# Side-chain changes in a minibinder against a ChrR-like cupin domain

A surface rich in alanine, glycine and proline offers a binder little to enclose, and any polar groups covered along with it need new partners in place of water. This was the problem posed by a site on a ChrR-like cupin domain-containing protein from Actinomycetes, the target of a 66-residue helical minibinder. All structures and binding effects described here came from computation, not experiment.

Target sequence: MTETLGPPVGHVHSAALPWVTAGPVGLQVLRVSPDTWVVRNRFQAGFRLPKHKHTGGVHAYTFSGRWQYAEYGIDYVAGTFIYEPPGSIHTLTVQEDSDILFTIQGAFIEFDEQENISGIVDGESTLNAYYALCDASGIPRPEGILR

Starting binder sequence: MKKLSLKETFEIVKKMEDIKAAFFIFYIMKDNIKLFLEYSDISEEELEEILKELEKELEEKKKKLQ

In silico complex, binder last:
């Protein structure tokens, strides 16, 4: 027997999902599943995400701005698509206010200045932070985040 | 609509149940002190003192979860 359509296609319009902020970082969460999380970030110029390692692959698309993985020294601007293979290590730096979509498999591991592991971030933790920021901002937690 | 103040952000991090999420926001604040000061009337020295206290609280919470 054949499946007619298979598992259902989900969708959400990004305008239906609130943005929350922690200082220079804007966050919108589009999808969180056991192995993949999809977020949109708005970073203020001058923002730095310290050295981190991805356990899985990452795809990134830049809508606007200018930013770098500092180790490469390449300016990423509107229209730039990036593939980060599993195990990639880099430091994110922001030269102009930037708006970026990230599709992340797995987690990322953070390192401090002494190169000790300082943390791990995954989709569940990102969603929990997003909800906490919604609550604190008086914004209802959205129902449309894809799973 | 309302942006969170620096103090409100600290209180959120202290109350977060997910310790990984709490440390993530803490390290963003620590690595971006000058940008966070744009949302605050406190000195950089005062912010560094608050961050040291917050780190101590998060480490104590982490120990309880082990």
């Amino acid at each position: 027997m054949t499946e007619t359509l298979g598992p259902p296609v989900g969708h959400v319009h990004s305008a239906a999902l609130p943005w929350v902020t922690a200082g220079p970082v804007g966050l919108q969460v589009l999808r969180v599943s056991p192995d993949t999380w999809v977020v949109r970030n708005r970073f203020q110029a001058g923002f730095r995400l310290p050295k981190h390692k991805h356990t899985g692959g990452v795809h990134a698309y830049t809508f606007s701005g200018r930013w770098q993985y500092a180790e490469y020294g390449i300016d990423y601007v509107a229209g730039t698509f990036i593939y980060e293979p599993p195990g990639s290590i880099h430091t994110l730096t922001v030269q102009e206010d930037s708006d970026i979509l990230f599709t992340i498999q797995g987690a990322f591991i953070e390192f401090d200045e002494q190169e000790n592991i300082s943390g791990i971030v995954d989709g569940e933790s990102t969603l929990n932070a997003y909800y906490a920021l919604c609550d604190a901002s008086g914004i209802p937690r959205p129902e449309g985040i894809l799973r | 609509m309302k942006k969170l103040s620096l103090k409100e952000t600290f209180e959120i991090v202290k109350k977060m149940e997910d310790i990984k999420a709490a440390f993530f926001i803490f390290y963003i604040m620590k690595d971006n002190i000058k940008l966070f000061l744009e949302y605050s009337d406190i000195s950089e020295e005062e912010l560094e003192e608050i961050l040291k206290e917050l780190e101590k609280e998060l480490e104590e919470k982490k120990k309880k979860l082990q």

Each mutant was built on, and compared with, the working design, meaning the best design up to that point.

## 1. D31Q and L35I

The D31Q/L35I mutant was predicted to bind worse than the starting design and was dropped. In binder helix 2, D31 had formed a salt bridge with target R48; neutral glutamine kept only the packing against target P50. In helix 3, L35 had rested on target P24, G46 and F47, and isoleucine, which branches nearer the backbone, no longer reached F47. Either loss could have contributed.

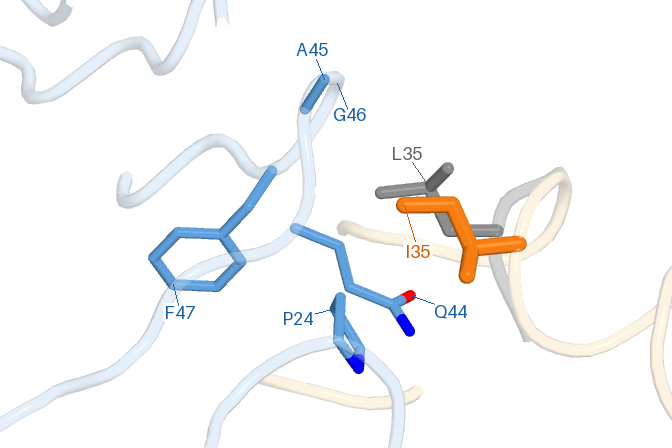
The L35I change, with the old side chain in gray, the new one in orange, and target P24, Q44, A45, G46 and F47 in blue. Throughout, dashed lines are the polar contacts of just the one model drawn; some don't hold up in repeat predictions, and the text doesn't count them.

## 2. D18F and A21S

The modelled interaction suffered with D18F and A21S, and neither was kept. Binder loop residue D18 had hydrogen-bonded to target S125 and N128, while A21 in helix 2 lay against target S125 and A129. The mutant could not be placed reliably on the target. Phenylalanine cannot make aspartate's hydrogen bonds, and serine adds polarity to a close contact, but their separate effects remained unknown.

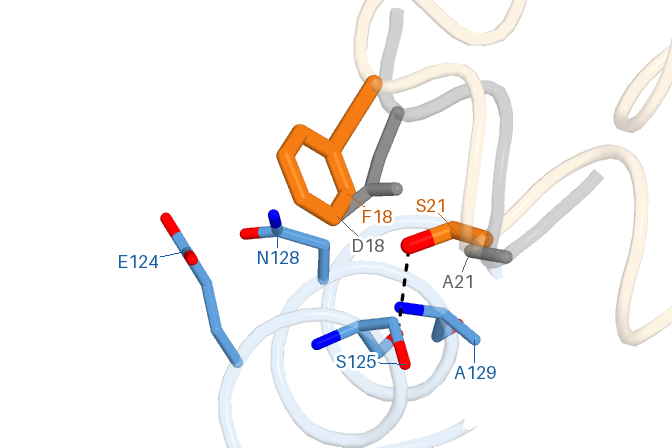
D18F and A21S beside target E124, S125, N128 and A129.

## 3. I25F and L35N

With I25F and L35N, the predicted complex seemed more loosely bound, and the pair was discarded. I25 in binder helix 2 had only grazed target A129, whereas L35 had covered target P24, G46 and F47. The mutant's binding geometry was uncertain, so crowding by phenylalanine and poorer packing by asparagine were only possibilities.

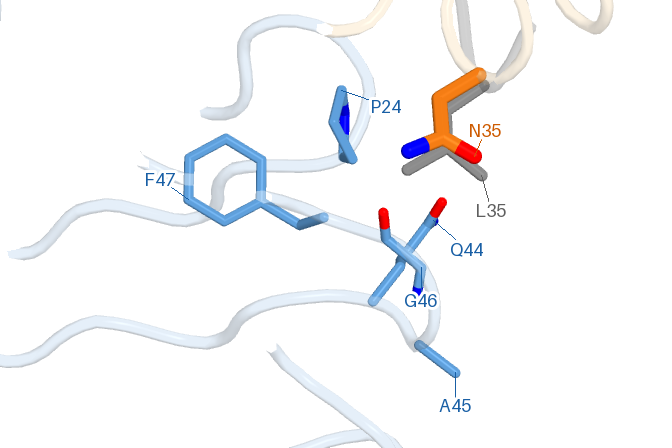
L35N beside target P24, Q44, A45, G46 and F47.

## 4. Y27N

The Y27N mutant's predicted grip on the target was far tighter than before, and it became the working design. The tyrosine in binder helix 2 had simply leaned on target S118. Asparagine instead hydrogen-bonded to target E110 and the backbone of S118, and binder N32 gained contact with target P24. A short amide, able both to donate and to accept hydrogen bonds, probably suited this polar patch better than a bulky ring.

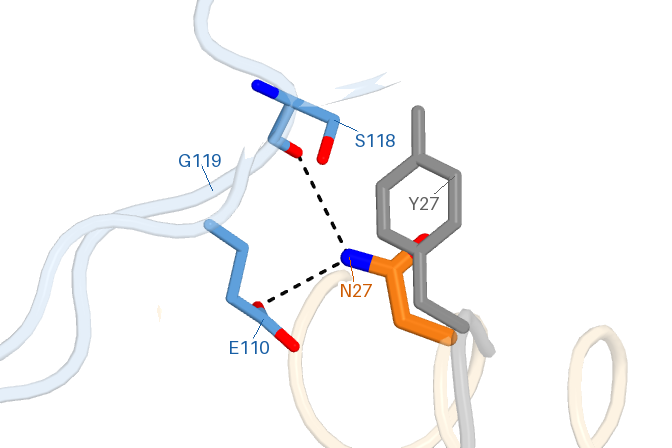
Y27N beside target E110, S118 and G119.

## 5. A21F and E38L

In the A21F/E38L mutant, computed binding was diminished, so the working design stood. Phenylalanine kept alanine's contacts with target S125 and A129 and added V121, but binder D18 lost its hydrogen bond to S125 and binder M16 left A129. Leucine at loop position 38 could not replace glutamate's hydrogen bond to target Q44. The added packing apparently did not offset these losses, though neither change could be blamed alone.

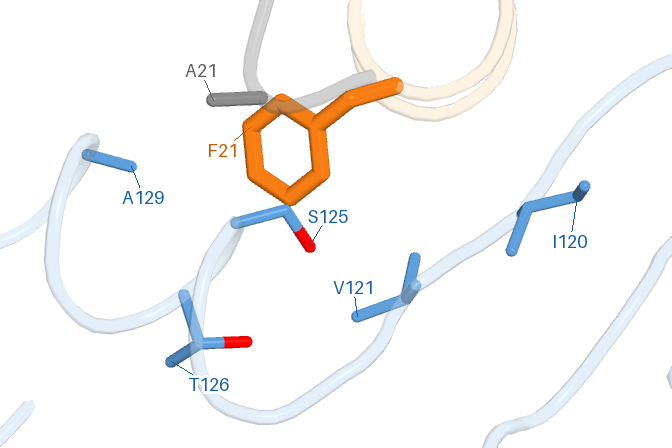
A21F among target I120, V121, S125, T126 and A129.

## 6. E38K

With E38K in place, predicted binding fell, and glutamate was retained. The hydrogen bond from this binder loop to target Q44 disappeared, and lysine found no lasting partner. Lysine cannot accept a hydrogen bond as a carboxylate does, and it also reverses the charge; either difference may have mattered.

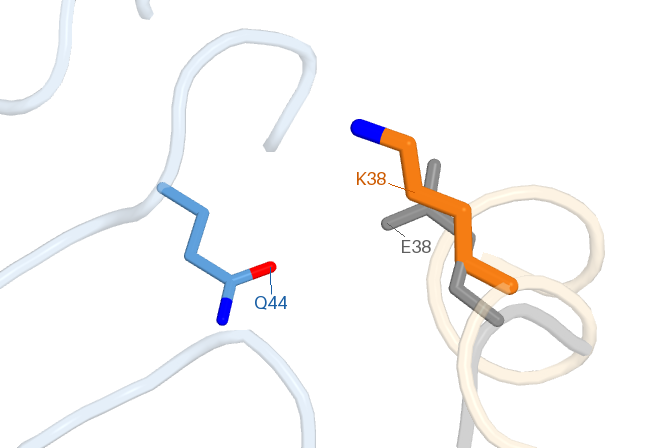
E38K beside target Q44.

## 7. A21W

According to the prediction, the A21W mutant bound far worse than the working design, and it was rejected. Tryptophan touched target V121 and T126 as well as S125 and A129, but binder D18 lost its hydrogen bonds to target S125 and N128. As with phenylalanine, a large ring here appeared to disturb the neighboring loop, suggesting that the binder and target helices met too closely to accommodate it.

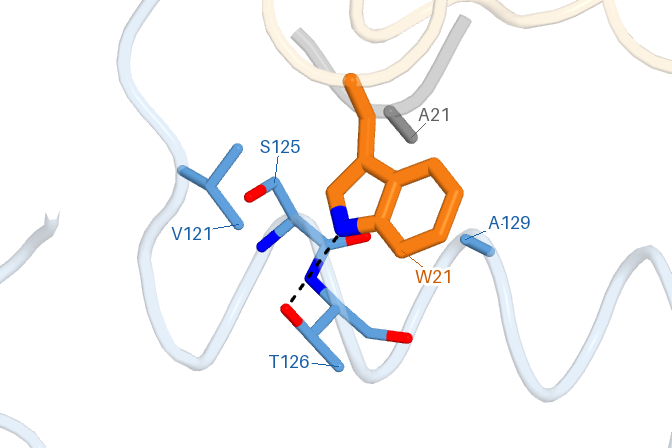
A21W among target V121, S125, T126 and A129.

## 8. I50K

The computed interaction benefited from I50K, which joined Y27N in the working design. Neither residue at this position in binder helix 4 made a persistent target contact, and binder N32 lost its packing on target P24, so the contacts did not explain the gain. Lysine may simply have suited a position facing solvent.

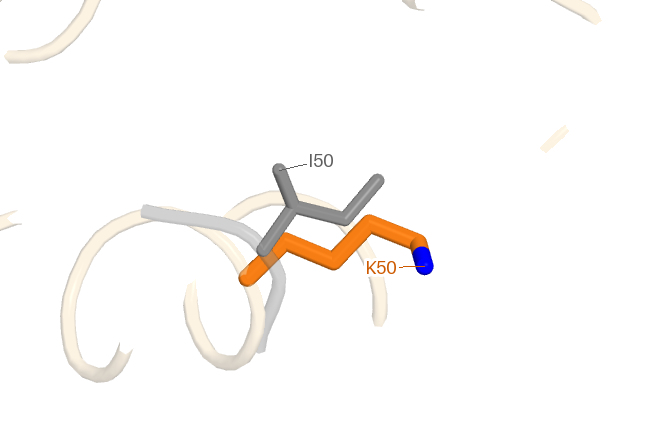
I50K, with no target residue near enough to be drawn.

## 9. L35E

With L35E, the modelled complex seemed about as tightly bound, and leucine stayed. Glutamate still lay against target P24 and G46, presumably through its methylene groups, but lost target F47. Binder I25 and N32 gained contacts with target A129 and P24, respectively, while binder E38 lost its bond to target Q44. Neither that bond nor leucine's F47 contact therefore appeared indispensable.

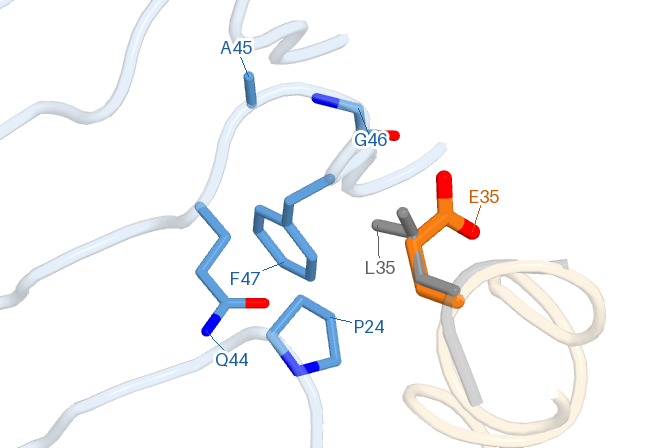
L35E beside target P24, Q44, A45, G46 and F47.

## 10. N32W and Y39S

The N32W/Y39S mutant's predicted grip was far looser than before, and it was set aside. Both binder positions lay in loops. N32 had packed against target F47 and hydrogen-bonded to the backbone of target R48, while Y39 had bonded to target Q44 and the G23 backbone. No dependable arrangement emerged for the mutant. Tryptophan would be unlikely to reproduce a small amide's backbone bond, but that change was not tested alone.

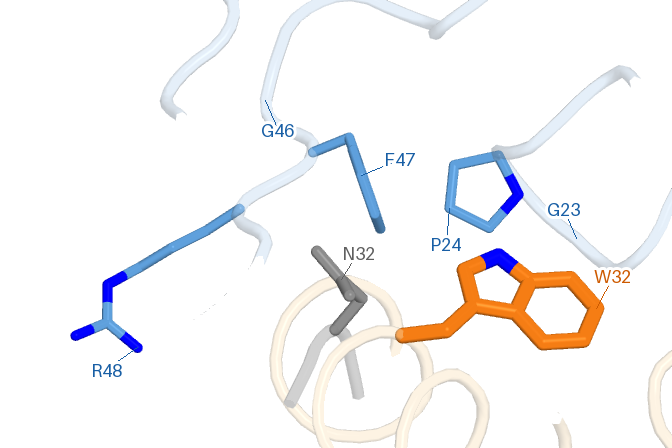
N32W beside target G23, P24, G46, F47 and R48.

## 11. T9I and Y39G

In the T9I/Y39G mutant, predicted binding was enhanced, and both changes were carried forward. T9 in binder helix 1 had made no stable target contact, whereas the more hydrophobic isoleucine reached target A22. Glycine gave up the tyrosine's contacts with target G23 and Q44, and binder M1 left target W19. The gain could have come from new packing, a freer loop, or both. Since Y39 was dispensable here, suspicion for the preceding result shifted toward N32W, although serine and glycine need not behave alike.

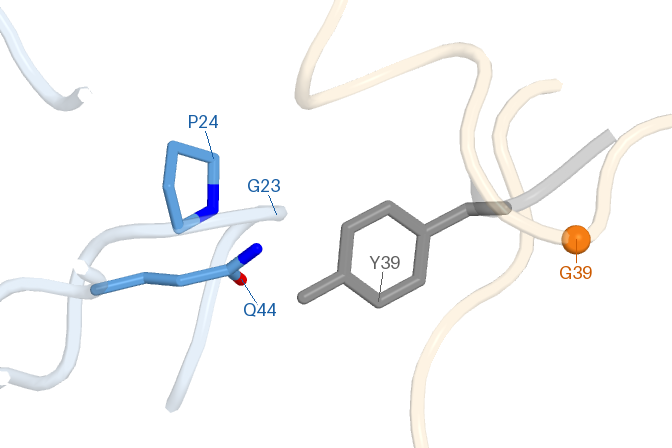
Y39G beside target G23, P24 and Q44.

## 12. D31E

With D31E in place, computed binding stayed about level, and the change was not adopted. In the working design, binder D31 now touched only target P50. The longer glutamate kept that contact and formed a salt bridge with target R48, but binder N27 lost its bond to the target S118 backbone. These effects may have cancelled, or an exposed salt bridge may have been worth little.

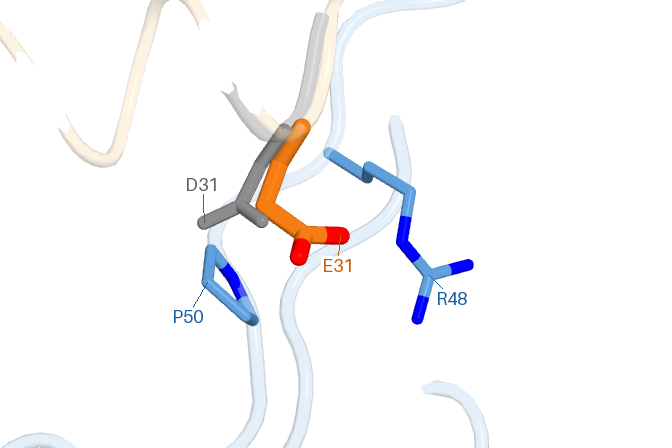
D31E beside target R48 and P50.

## 13. I33L

The I33L mutant was predicted to bind much like the working design and was not retained. Neither isomer at this position in binder helix 3 engaged the target consistently, so the exchange had little apparent means of altering the interface.

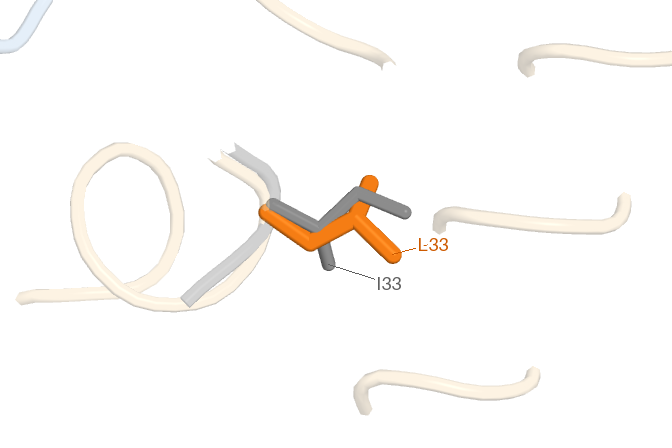
I33L, with no target residue close enough to show.

## 14. F24G and D31E

The modelled interaction was essentially unaffected by F24G with D31E, and neither was kept. Removing the ring from binder helix 2 ended its packing against target V121, while E31 again paired with target R48. At target S125, binder K20 gained a contact and binder D18 lost a hydrogen bond. Because D31E alone had been neutral, the ring seemed to contribute little overall.

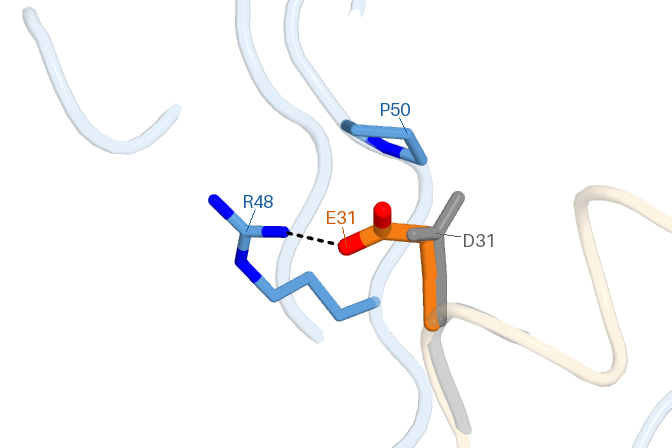
D31E beside target R48 and P50.

## 15. F36D

With F36D, the predicted complex seemed about as tightly bound, and the working design stood. F36 in binder helix 3 had covered target A22, G23 and P24, whereas aspartate only brushed P24. New contacts from binder M1, I25 and I28 to target W19, L133 and P24, respectively, may have compensated for the lost aromatic surface.

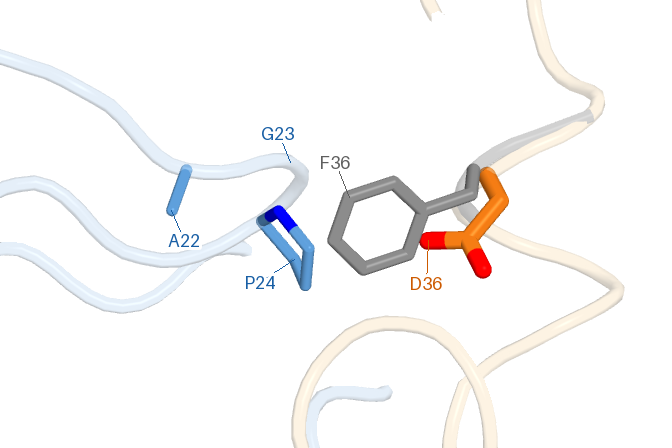
F36D beside target A22, G23 and P24.

## 16. F24G

The F24G mutant's computed grip was hardly tighter or looser than before, and phenylalanine remained. The contact with target V121 vanished again, and binder K20 again met target S125 as binder D18 lost its bond there. Tolerance of glycine thus did not appear to depend on the E31 salt bridge.

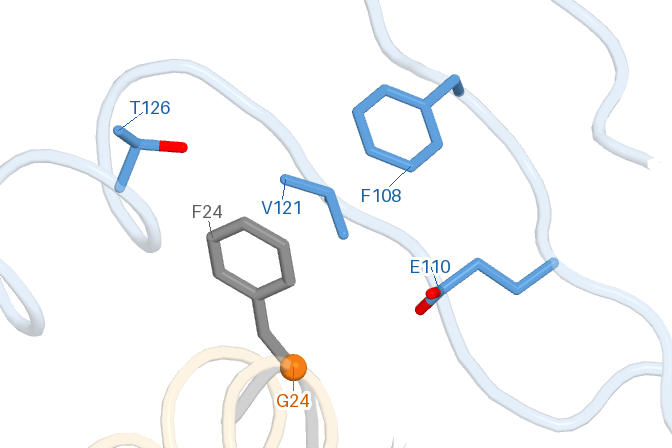
F24G among target F108, E110, V121 and T126.

## 17. M1V

In the M1V mutant, predicted binding was roughly preserved, and the change was not taken up. The binder's terminal methionine had touched target I139, whereas valine lay against target W19. A probably mobile chain end had traded one hydrophobic contact for another.

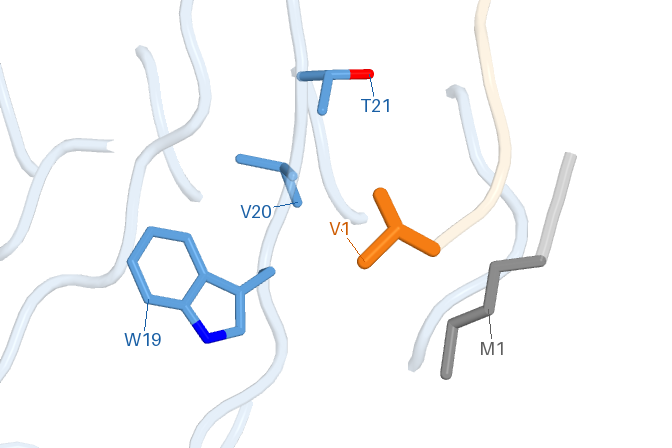
M1V near target W19, V20 and T21, with the old binder superimposed on the new pose.

## 18. D31M

With D31M in place, modelled binding stayed about level, and aspartate was kept. Methionine retained the contact with target P50 and also lay along target R48. Neither this packing nor glutamate's earlier charge pairing had helped, suggesting that the arginine side chain offered little from this position.

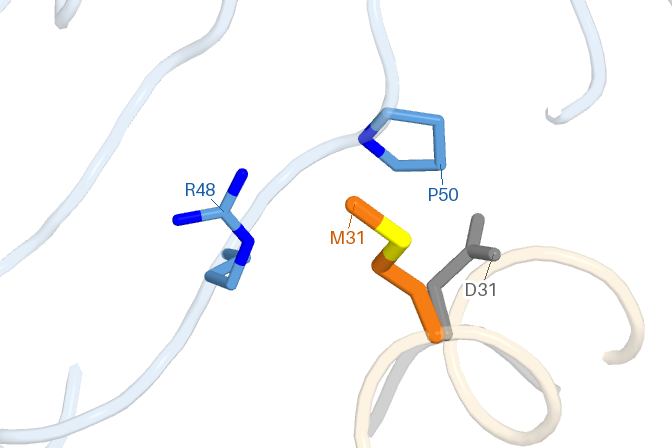
D31M beside target R48 and P50.

## The final design and what the target favored

The best design carried T9I, Y27N, Y39G and I50K. It was predicted to bind far better than the starting design, with a confidently modelled interface.

Final binder sequence: MKKLSLKEIFEIVKKMEDIKAAFFIFNIMKDNIKLFLEGSDISEEELEEKLKELEKELEEKKKKLQ

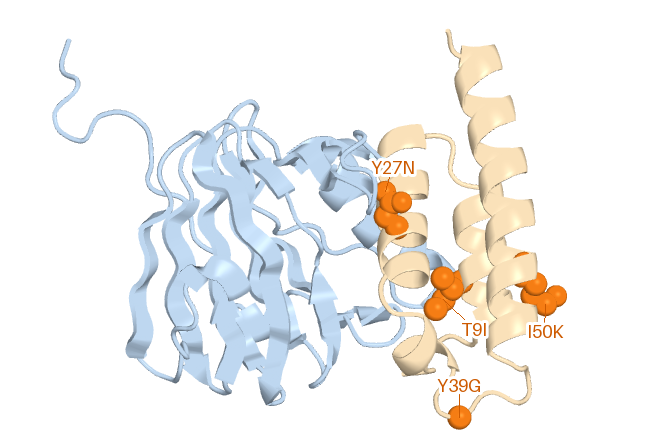
The final complex, with the target in pale blue, the binder in pale orange, and side chains that differ from the start as orange spheres.

The predictions favored short polar side chains matched to the target's hydrogen-bonding groups. The clearest case was binder N27, facing target E110 and the S118 backbone. Binder D18, at target S125 and N128, and binder N32, at the target R48 backbone, also seemed worth preserving, although each was replaced only in a double mutant. A small alanine was preferred at binder position 21, glutamate over lysine at 38, and lysine over isoleucine at 50, away from the interface. Binder I9, against target A22, was favored together with G39.

Hydrophobic packing from binder L4, I12, M16 and I28 rounded out the interface but was never varied. Binder F24, L35 and F36 also covered the target, yet each tolerated a drastic change individually, and position 31 accepted acidic or nonpolar side chains. The predictions argued most strongly against bulk at position 21 and, less conclusively, against aromatic rings at 18 and 32, where compact side chains supplied hydrogen bonds.